Reading a binder surface, one swap at a time

The target is an ASCH domain-containing protein from Archaea, possibly one domain of a longer chain: MLMLLFNRCLVEPILTGRKVETRRVWKRCLVKPNRVYTASTDYSRDGIFARLYIKYVKRQRLGEMSDEDAMLEGFSSLEEFKNVWVGCYGIDSWDPMLEVYVIGFKVVDATTATITHPECCCRAESPHSLMSPLPSQA
The binder is a 79-residue helical minibinder, and its starting sequence is: DPEEREMDLYIAALLSIVTDFEKNGTPPNAAPFDALSRENKEDVIDEIDMMMSPESRRQMLDWVREHEPELYEAFMAQQ

Computed backbone of the complex, before any changes:
Amino acid sequence: MLMLLFNRCLVEPILTGRKVETRRVWKRCLVKPNRVYTASTDYSRDGIFARLYIKYVKRQRLGEMSDEDAMLEGFSSLEEFKNVWVGCYGIDSWDPMLEVYVIGFKVVDATTATITHPECCCRAESPHSLMSPLPSQA
Amino acid sequence: DPEEREMDLYIAALLSIVTDFEKNGTPPNAAPFDALSRENKEDVIDEIDMMMSPESRRQMLDWVREHEPELYEAFMAQQ
Repeated sequence: MLMLLFNRCLVEPILTGRKVETRRVWKRCLVKPNRVYTASTDYSRDGIFARLYIKYVKRQRLGEMSDEDAMLEGFSSLEEFKNVWVGCYGIDSWDPMLEVYVIGFKVVDATTATITHPECCCRAESPHSLMSPLPSQA
Repeated sequence: DPEEREMDLYIAALLSIVTDFEKNGTPPNAAPFDALSRENKEDVIDEIDMMMSPESRRQMLDWVREHEPELYEAFMAQQ
């Protein structure tokens, strides 16, 4: 029953189908294709905003990403995605040789949650780096 | 609802383990973790293994080793 955490600003892109991929820096794959996982903005019942069906899992090096890949992540360009990544993981975190798990998904259930937040933190979107703890929102 | 109850236990187990080791350096309340299915206990350990600082991770794994030795051995076999 692993919870997939996302930054609050990514909730609307996920719910509208604009974001259909997430990239995770994991030591091993924590999700399986053809299963449903809970999507949340934090470790609380109130943070749950959707259930996601996992369509596929694949490996990719960050240097292999295209603008199309960034659009599947819900961004307008690879440059925008890189800036967000660096903001989440630090200035030196963009390593073109870094292998990530690419998780393709679709929304199968959504909660009627109006999440209006003036600021967002990108850490929830890619929370599982080897060196970074998750943001505390508990 | 059984599914909601399992989610509540899952969240409680995660937060108890993370909070007690990261904040206090003490063993957690095991009751939420003990009530989980085997599969969800494995998921909690996997999720925590990815989250914690190296020192707190070591304390958590030592706790699992003492508390659930079979589960510890299964987790370590995957490493």

The site on the target mixes two characters. M1, L2, M3, L4, W26, L30 and Y43 offer greasy surface, while R28, R35, R45 and R51 bring positive charge. The starting binder answers mainly with helices 1 and 3. In helix 1, E4 and D8 form salt bridges with the target's R45, and M7, Y10 and I11 cover its greasy residues. In helix 3, E39 pairs with R35 and D46 with R28, N40 and D43 hydrogen-bond to the backbone of M1, and M50 lies against W26 and L30. The structures are modelled, and every effect on binding below is a computed score, not a laboratory result. Each mutant is compared with the running best, the design that has fared best so far.

In the starting binder, E3 in helix 1 just grazes the target's R51, while E47 in helix 3 lies against L2 and Y43 and hydrogen-bonds to Y43. Does the mutant with E to Y at position 3 and E to Q at position 47 bind less well than the running best? No, it is predicted to bind better, and it becomes the running best. Y3 now covers M1 and R51, and Q47 reaches M3, including a hydrogen bond to its backbone. A tyrosine ring offers more contact surface than a glutamate, which may help, but the two swaps aren't separated.

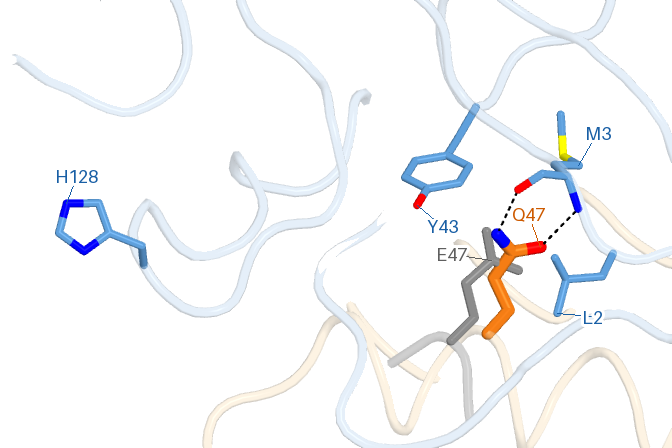
The E to Q swap at position 47, old side chain gray and new one orange, near the target's L2, M3, Y43 and H128 in blue. Each close-up shows one of several predicted models, with close polar atoms joined by dashes; the text follows the consensus of the predictions, so the two can differ.

Near the end of the binder, Q78 in helix 5 only brushes the target's R28. How is binding affected by Q to E at position 78? It isn't, really: the prediction is about level, and the running best stays. A negative charge could suit an arginine, but E78 makes no steady contact with the target.

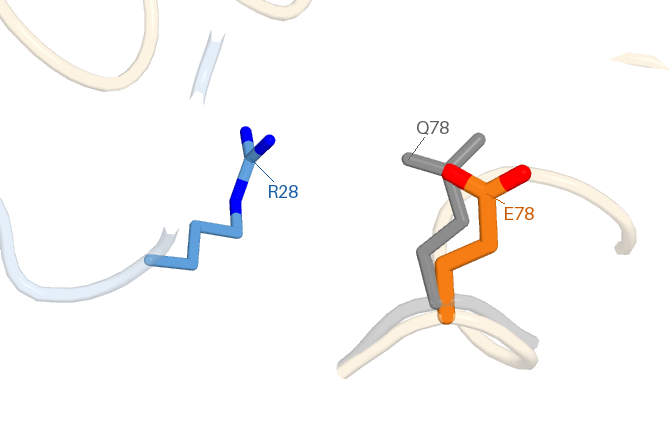
The Q to E swap at position 78, with the target's R28.

The next residue, Q79, sits in the loose tail and also just skims R28. Does the mutant with Q to E at position 79 lose affinity for the target? No, predicted affinity is preserved, and the running best is unchanged. E79 touches R28 as lightly as Q79 did, so the added charge seems to find no firm partner.

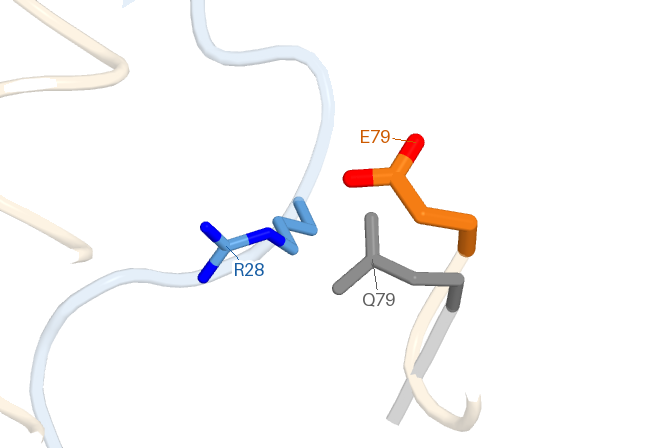
The Q to E swap at position 79, with the target's R28.

V18 in helix 1 has no steady contact with the target, while E39 in helix 3 makes a salt bridge with its R35. Could V to F at position 18 together with E to W at position 39 weaken the interaction? Yes, the prediction is far weaker binding, so the running best stays. The model can't place this mutant reliably, so its new contacts can't be read. Tryptophan has no charge to pair with R35, a plausible part of the loss, though F18 may share the blame.

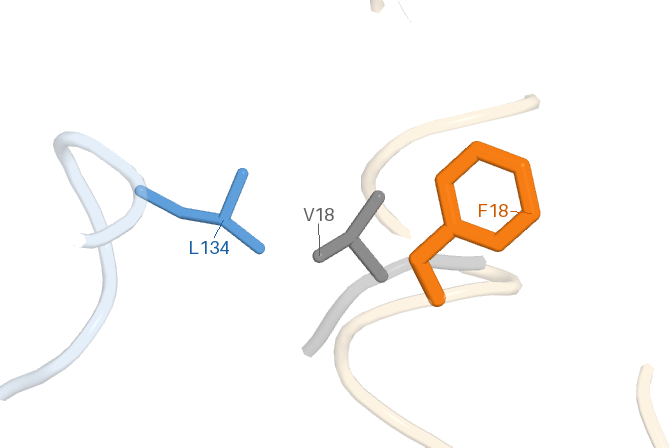
The V to F swap at position 18, laid onto the earlier design's pose, with the target's L134.

In helix 3, D46 pairs with the target's R28, and its neighbor Q47 touches L2, M3 and Y43 and hydrogen-bonds to the backbone of M3. Can I order D to A at position 46 plus Q to E at position 47 without worrying about losing binding? No, predicted binding drops a great deal, and the running best stands. A46 only brushes L30, and E47 returns to Y43, giving up M3. Losing the charge opposite R28 probably hurts, but the pair can't be split.

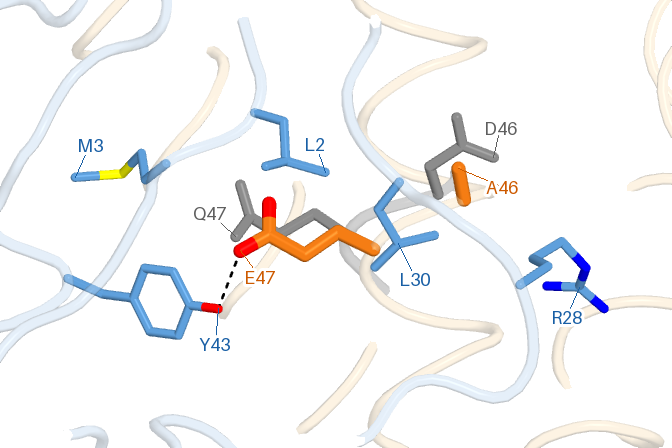
The Q to E swap at position 47 and the D to A swap at position 46, with the target's L2, M3, R28, L30 and Y43.

Helix 4 carries E55 and Q59, neither in steady contact with the target. Does the mutant with E to A at position 55 and Q to N at position 59 bind less well than the running best? No, it is predicted to bind better, and both swaps are carried forward. A55 and N59 still touch nothing, but the modelled pose shifts: D46 now also lies against L30, and Q79 hydrogen-bonds to R28. Any benefit is presumably indirect, and the contacts don't show how it arises.

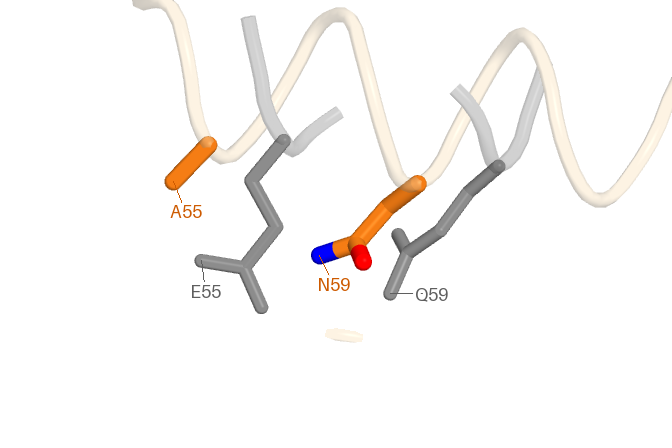
The E to A swap at position 55 and the Q to N swap at position 59, with no target residue close enough to draw.

Y10 in helix 1 rests on the target's M1 and M3. How is binding affected by Y to F at position 10, which removes only a hydroxyl? Negatively, and by a large predicted margin, so the running best stays. F10 still covers M1 and M3, but the pose shifts and Q79 loses its hydrogen bond to R28. The missing polar group may matter, yet the contacts alone don't explain so large a drop.

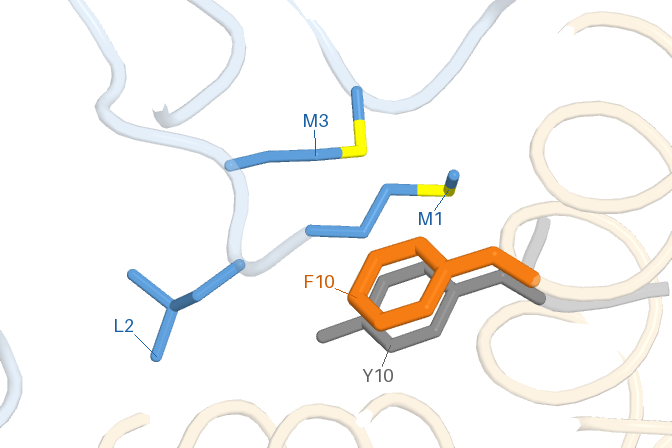
The Y to F swap at position 10, with the target's M1, L2 and M3.

A12, also in helix 1, has no steady contact with the target. Does the mutant with A to P at position 12 lose affinity? No, it is predicted to gain affinity, and it becomes the running best. P12 touches nothing either. Around it, M7 gains M3, N40 gains M1 and D49 gains L30, while L14 loses Y43, Q47 loses L2 and D49 loses its salt bridge with K27. Proline is rigid, so it may adjust the helix slightly, but that is a guess.

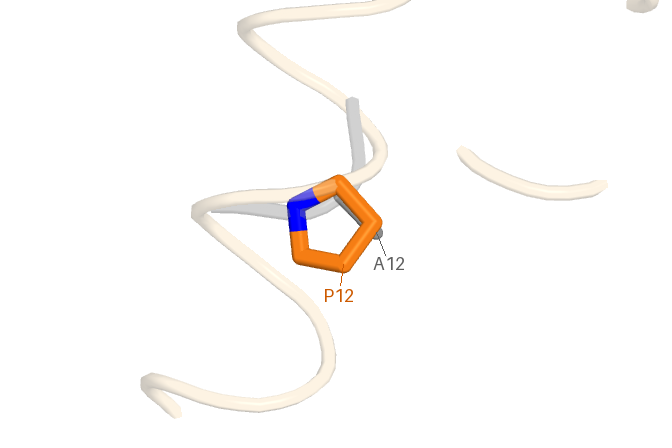
The A to P swap at position 12, with no target residue close enough to draw.

In helix 3, M50 covers the target's L2, W26 and L30. Could M to L at position 50 weaken the interaction? Yes, predicted binding is weaker, and the running best is kept. L50 holds on to L30 only, and D49 loses its own contact with L30. Leucine's shorter side chain likely covers less of this greasy patch.

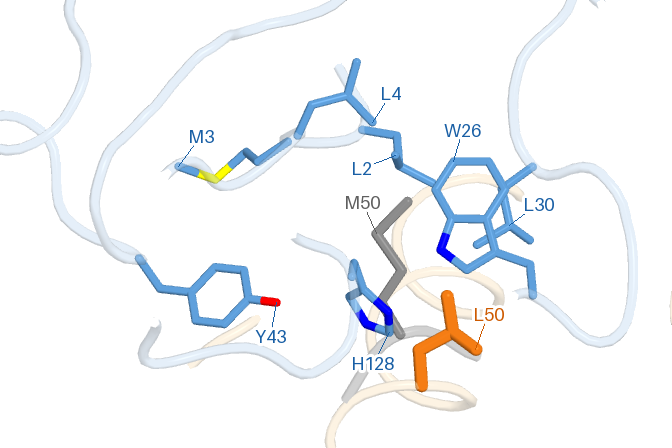
The M to L swap at position 50, with the target's L2, M3, L4, W26, L30, Y43 and H128.

D8 in helix 1 pairs with the target's R45, and L15, farther along, grazes Y43. Can I order D to E at position 8 plus L to R at position 15 without worrying about losing binding? No, binding is predicted to fall sharply, and the running best remains. E8 keeps the salt bridge, but R15 has no steady contact, E4 lets go of R45, and M51 trades Y43 for L5. Adding positive charge near an arginine-rich site may be the trouble, though the swaps came together.

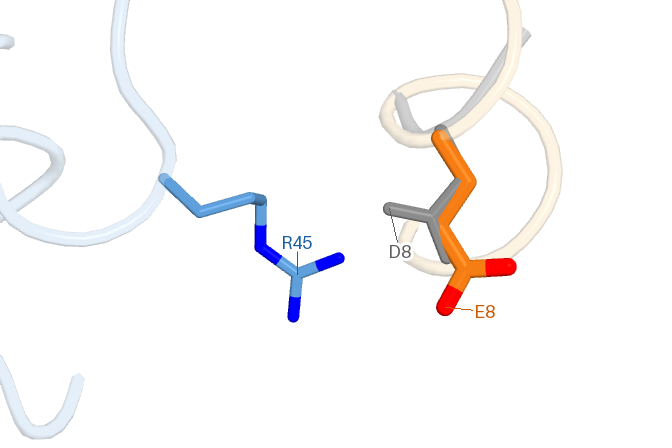
The D to E swap at position 8, with the target's R45.

By now Y3 touches M1 and R51 and hydrogen-bonds to T38, while Y10 covers M1 and M3. Does the mutant with Y to I at position 3 and Y to W at position 10 bind less well than the running best? Yes, far less well by prediction, so nothing is carried forward. No trustworthy pose emerges, so new contacts can't be described. Isoleucine can't make the side-chain hydrogen bond to T38, which may contribute.

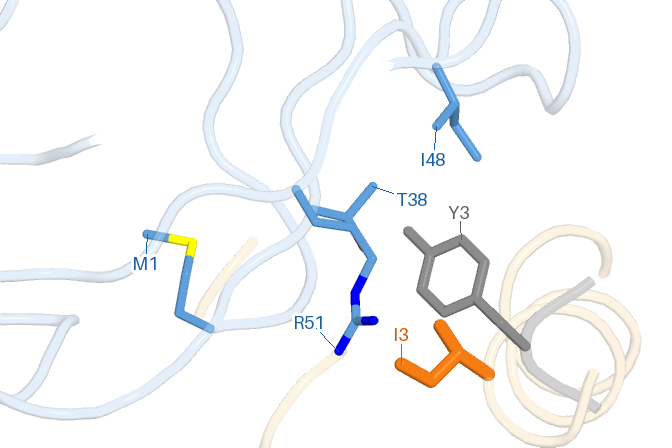
The Y to I swap at position 3, with the target's M1, T38, I48 and R51.

E6 in helix 1 lies against the target's M1. How is binding affected by E to M at position 6? Negatively, in the prediction, and the running best stays. M6 still covers M1, but M7 loses T38, N40 loses its packing on M1, and D49 loses L30. Greasy against greasy looks sensible here, so the loss may instead reflect removing a negative charge from a binder that faces a positive site.

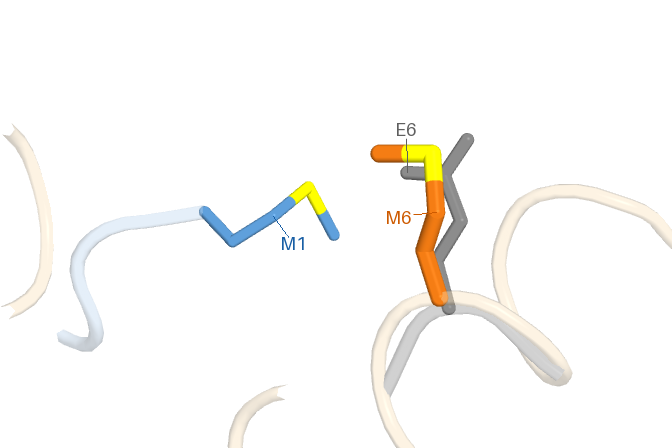
The E to M swap at position 6, with the target's M1.

M7, one residue on, is buried among the target's M1, M3, T38, R45 and I48. Does the mutant with M to K at position 7 lose affinity? Yes, much of it is predicted to be lost, and the running best holds. The model finds no dependable pose. A positive charge is a poor match for greasy neighbors and for R45, the likely reason.

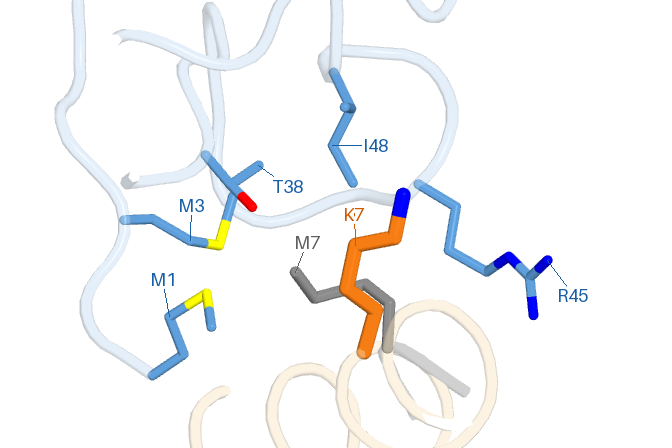
The M to K swap at position 7, with the target's M1, M3, T38, R45 and I48.

Y3 still touches M1, R51 and T38, and Q47 lies against M3 and Y43 while hydrogen-bonding to the backbone of M3. Could Y to E at position 3 with Q to E at position 47 weaken the interaction? Yes, the prediction is much weaker binding, and the running best is untouched. E3 does gain a salt bridge with R51, and E47 hydrogen-bonds to Y43, but the contacts with T38 and M3 go. E6 also loses M1. The new charge pairing apparently doesn't repay those losses.

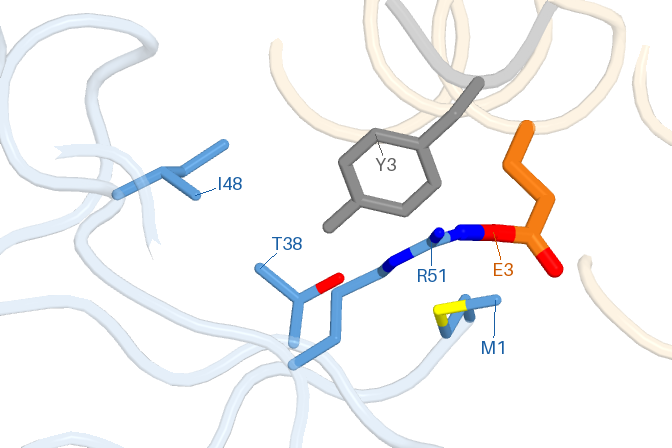
The Y to E swap at position 3, with the target's M1, T38, I48 and R51.

I17 in helix 1 has no steady contact with the target, and M50 covers L2, W26 and L30 as before. Can I order I to L at position 17 plus M to L at position 50 without worrying about losing binding? Yes, predicted binding holds roughly steady, though the running best isn't replaced. L50 again keeps only L30, and L17 touches nothing. So the cost of leucine at position 50 doesn't show in this pairing, and the contacts don't say why.

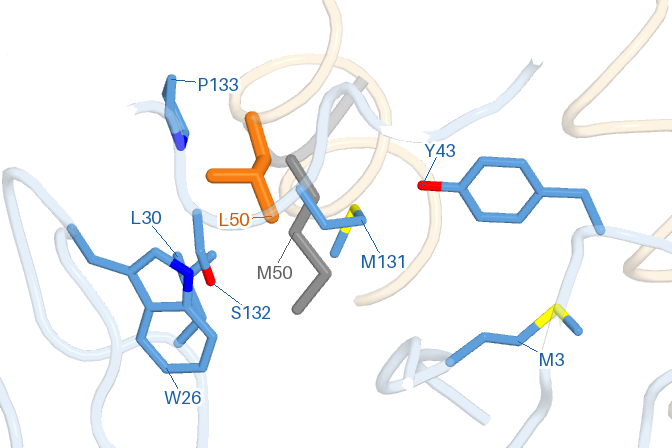
The M to L swap at position 50, with the target's W26, L30, Y43, M131, S132 and other nearby residues.

T19, near the end of helix 1, doesn't steadily touch the target. Does the mutant with T to R at position 19 bind less well than the running best? No, about as well by prediction, and the running best stays. R19 has no steady contact either, so its charge probably sits too far out to matter.

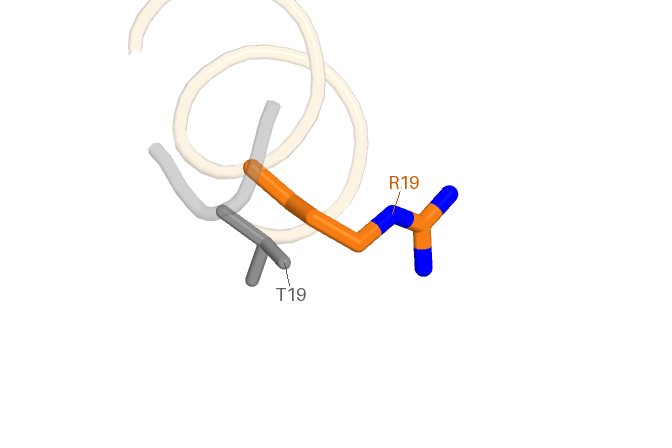
The T to R swap at position 19, with no target residue close enough to draw.

D8 still holds its salt bridge with the target's R45. How is binding affected by D to A at position 8? Negatively: predicted binding is weaker, and the running best remains. A8 has no steady contact, and E4 and M7 both lose their packing on R45. Alanine has no charge to offer the arginine, which fits the loss.

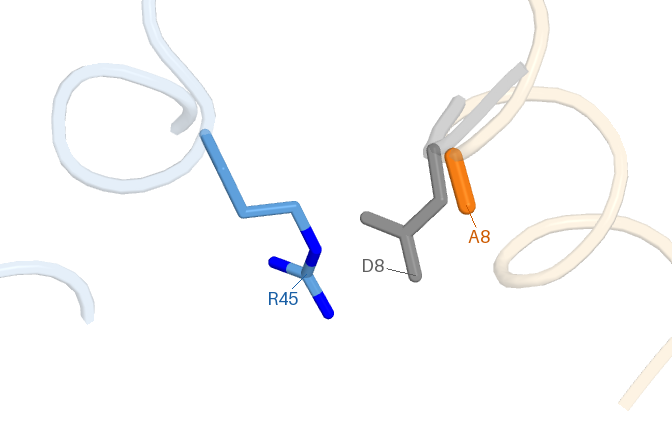
The D to A swap at position 8, with the target's R45.

Y3 keeps its hold on M1, R51 and T38, and I11 lies against M3, S44 and R45. Does the mutant with Y to R at position 3 and I to L at position 11 lose affinity? Yes, a large loss is predicted, and the running best stays. R3 sits against R51, like charge beside like, while L11 exchanges S44 for Y43. The pose shifts, and E4 loses R45. Repulsion at R51 is a likely factor, but the swaps aren't separated.

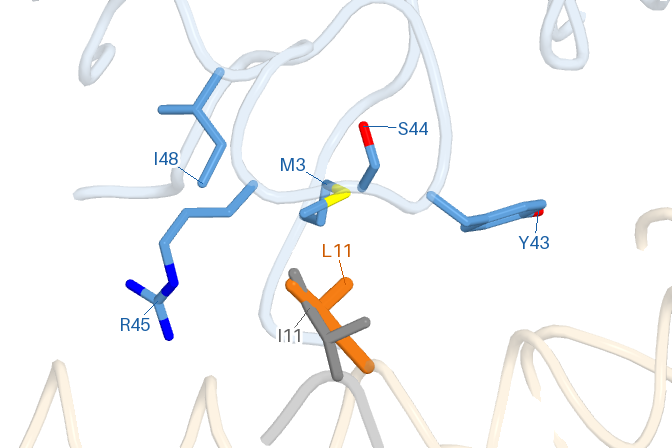
The I to L swap at position 11, with the target's M3, Y43, S44, R45 and I48.

In helix 3, N40 packs against M1 and hydrogen-bonds to its backbone, while D49 pairs with R28 and touches L30. Could N to Y at position 40 with D to A at position 49 weaken the interaction? Yes, by a wide predicted margin, so the running best is kept. Y40 still packs on M1 but without the hydrogen bond, and A49 touches nothing steadily. Q78 picks up R28, evidently not enough to compensate for the lost polar and charged contacts.

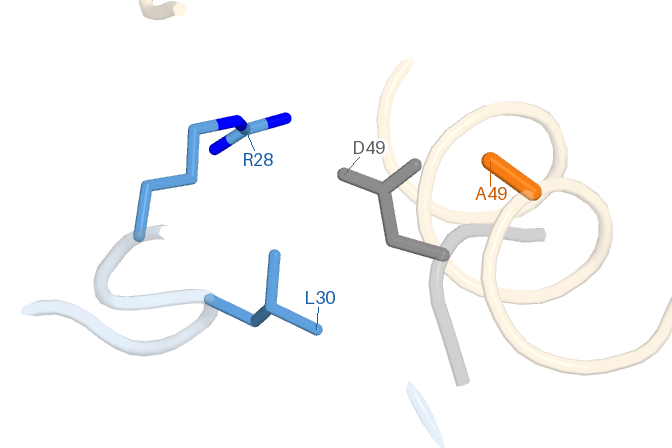
The D to A swap at position 49, with the target's R28 and L30.

The overall best is therefore the mutant reached with A to P at position 12. It carries five swaps from the start (Y3, P12, Q47, A55 and N59) and is predicted to bind far better than the starting design: DPYEREMDLYIPALLSIVTDFEKNGTPPNAAPFDALSRENKEDVIDQIDMMMSPASRRNMLDWVREHEPELYEAFMAQQ

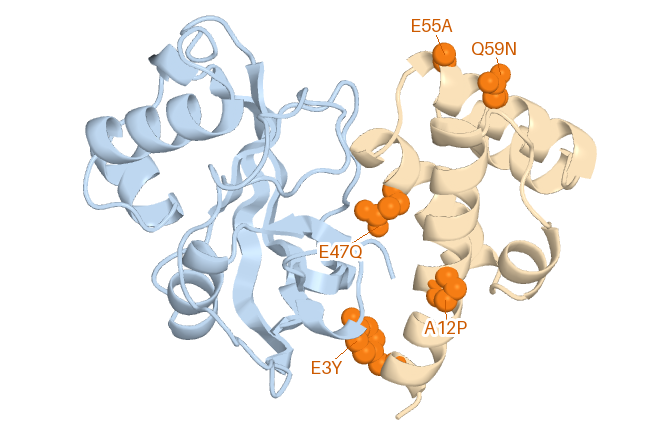
The whole final complex, target pale blue and binder pale orange, with the side chains that differ from the start as orange spheres.

What does this target want from a binder? The predictions favor a greasy, aromatic core ringed by negative charge. In helix 1, position 7 wants an uncharged, greasy side chain such as methionine, and lysine there should be avoided. Position 10 favors tyrosine, since even phenylalanine scores far worse. Position 3 also seems to favor tyrosine over isoleucine, glutamate or arginine, though each was tried alongside another swap. Position 8 needs an acid to face R45; aspartate serves, and glutamate was never tested alone. Glutamate at position 6 is preferred to methionine.

In helix 3, acids at 39, 46 and 49 match R35 and R28, and asparagine at 40 and glutamine at 47 reach the target's backbone. The losses there fit those roles, but all came from paired swaps. Methionine at 50 covers the greasy patch well, with leucine a less certain substitute. Avoid adding positive charge near the target's arginines or stripping away the acids that face them. Finally, positions without contacts still deserve a look: changes at 12, and at 55 and 59 together, improved the prediction without touching the target.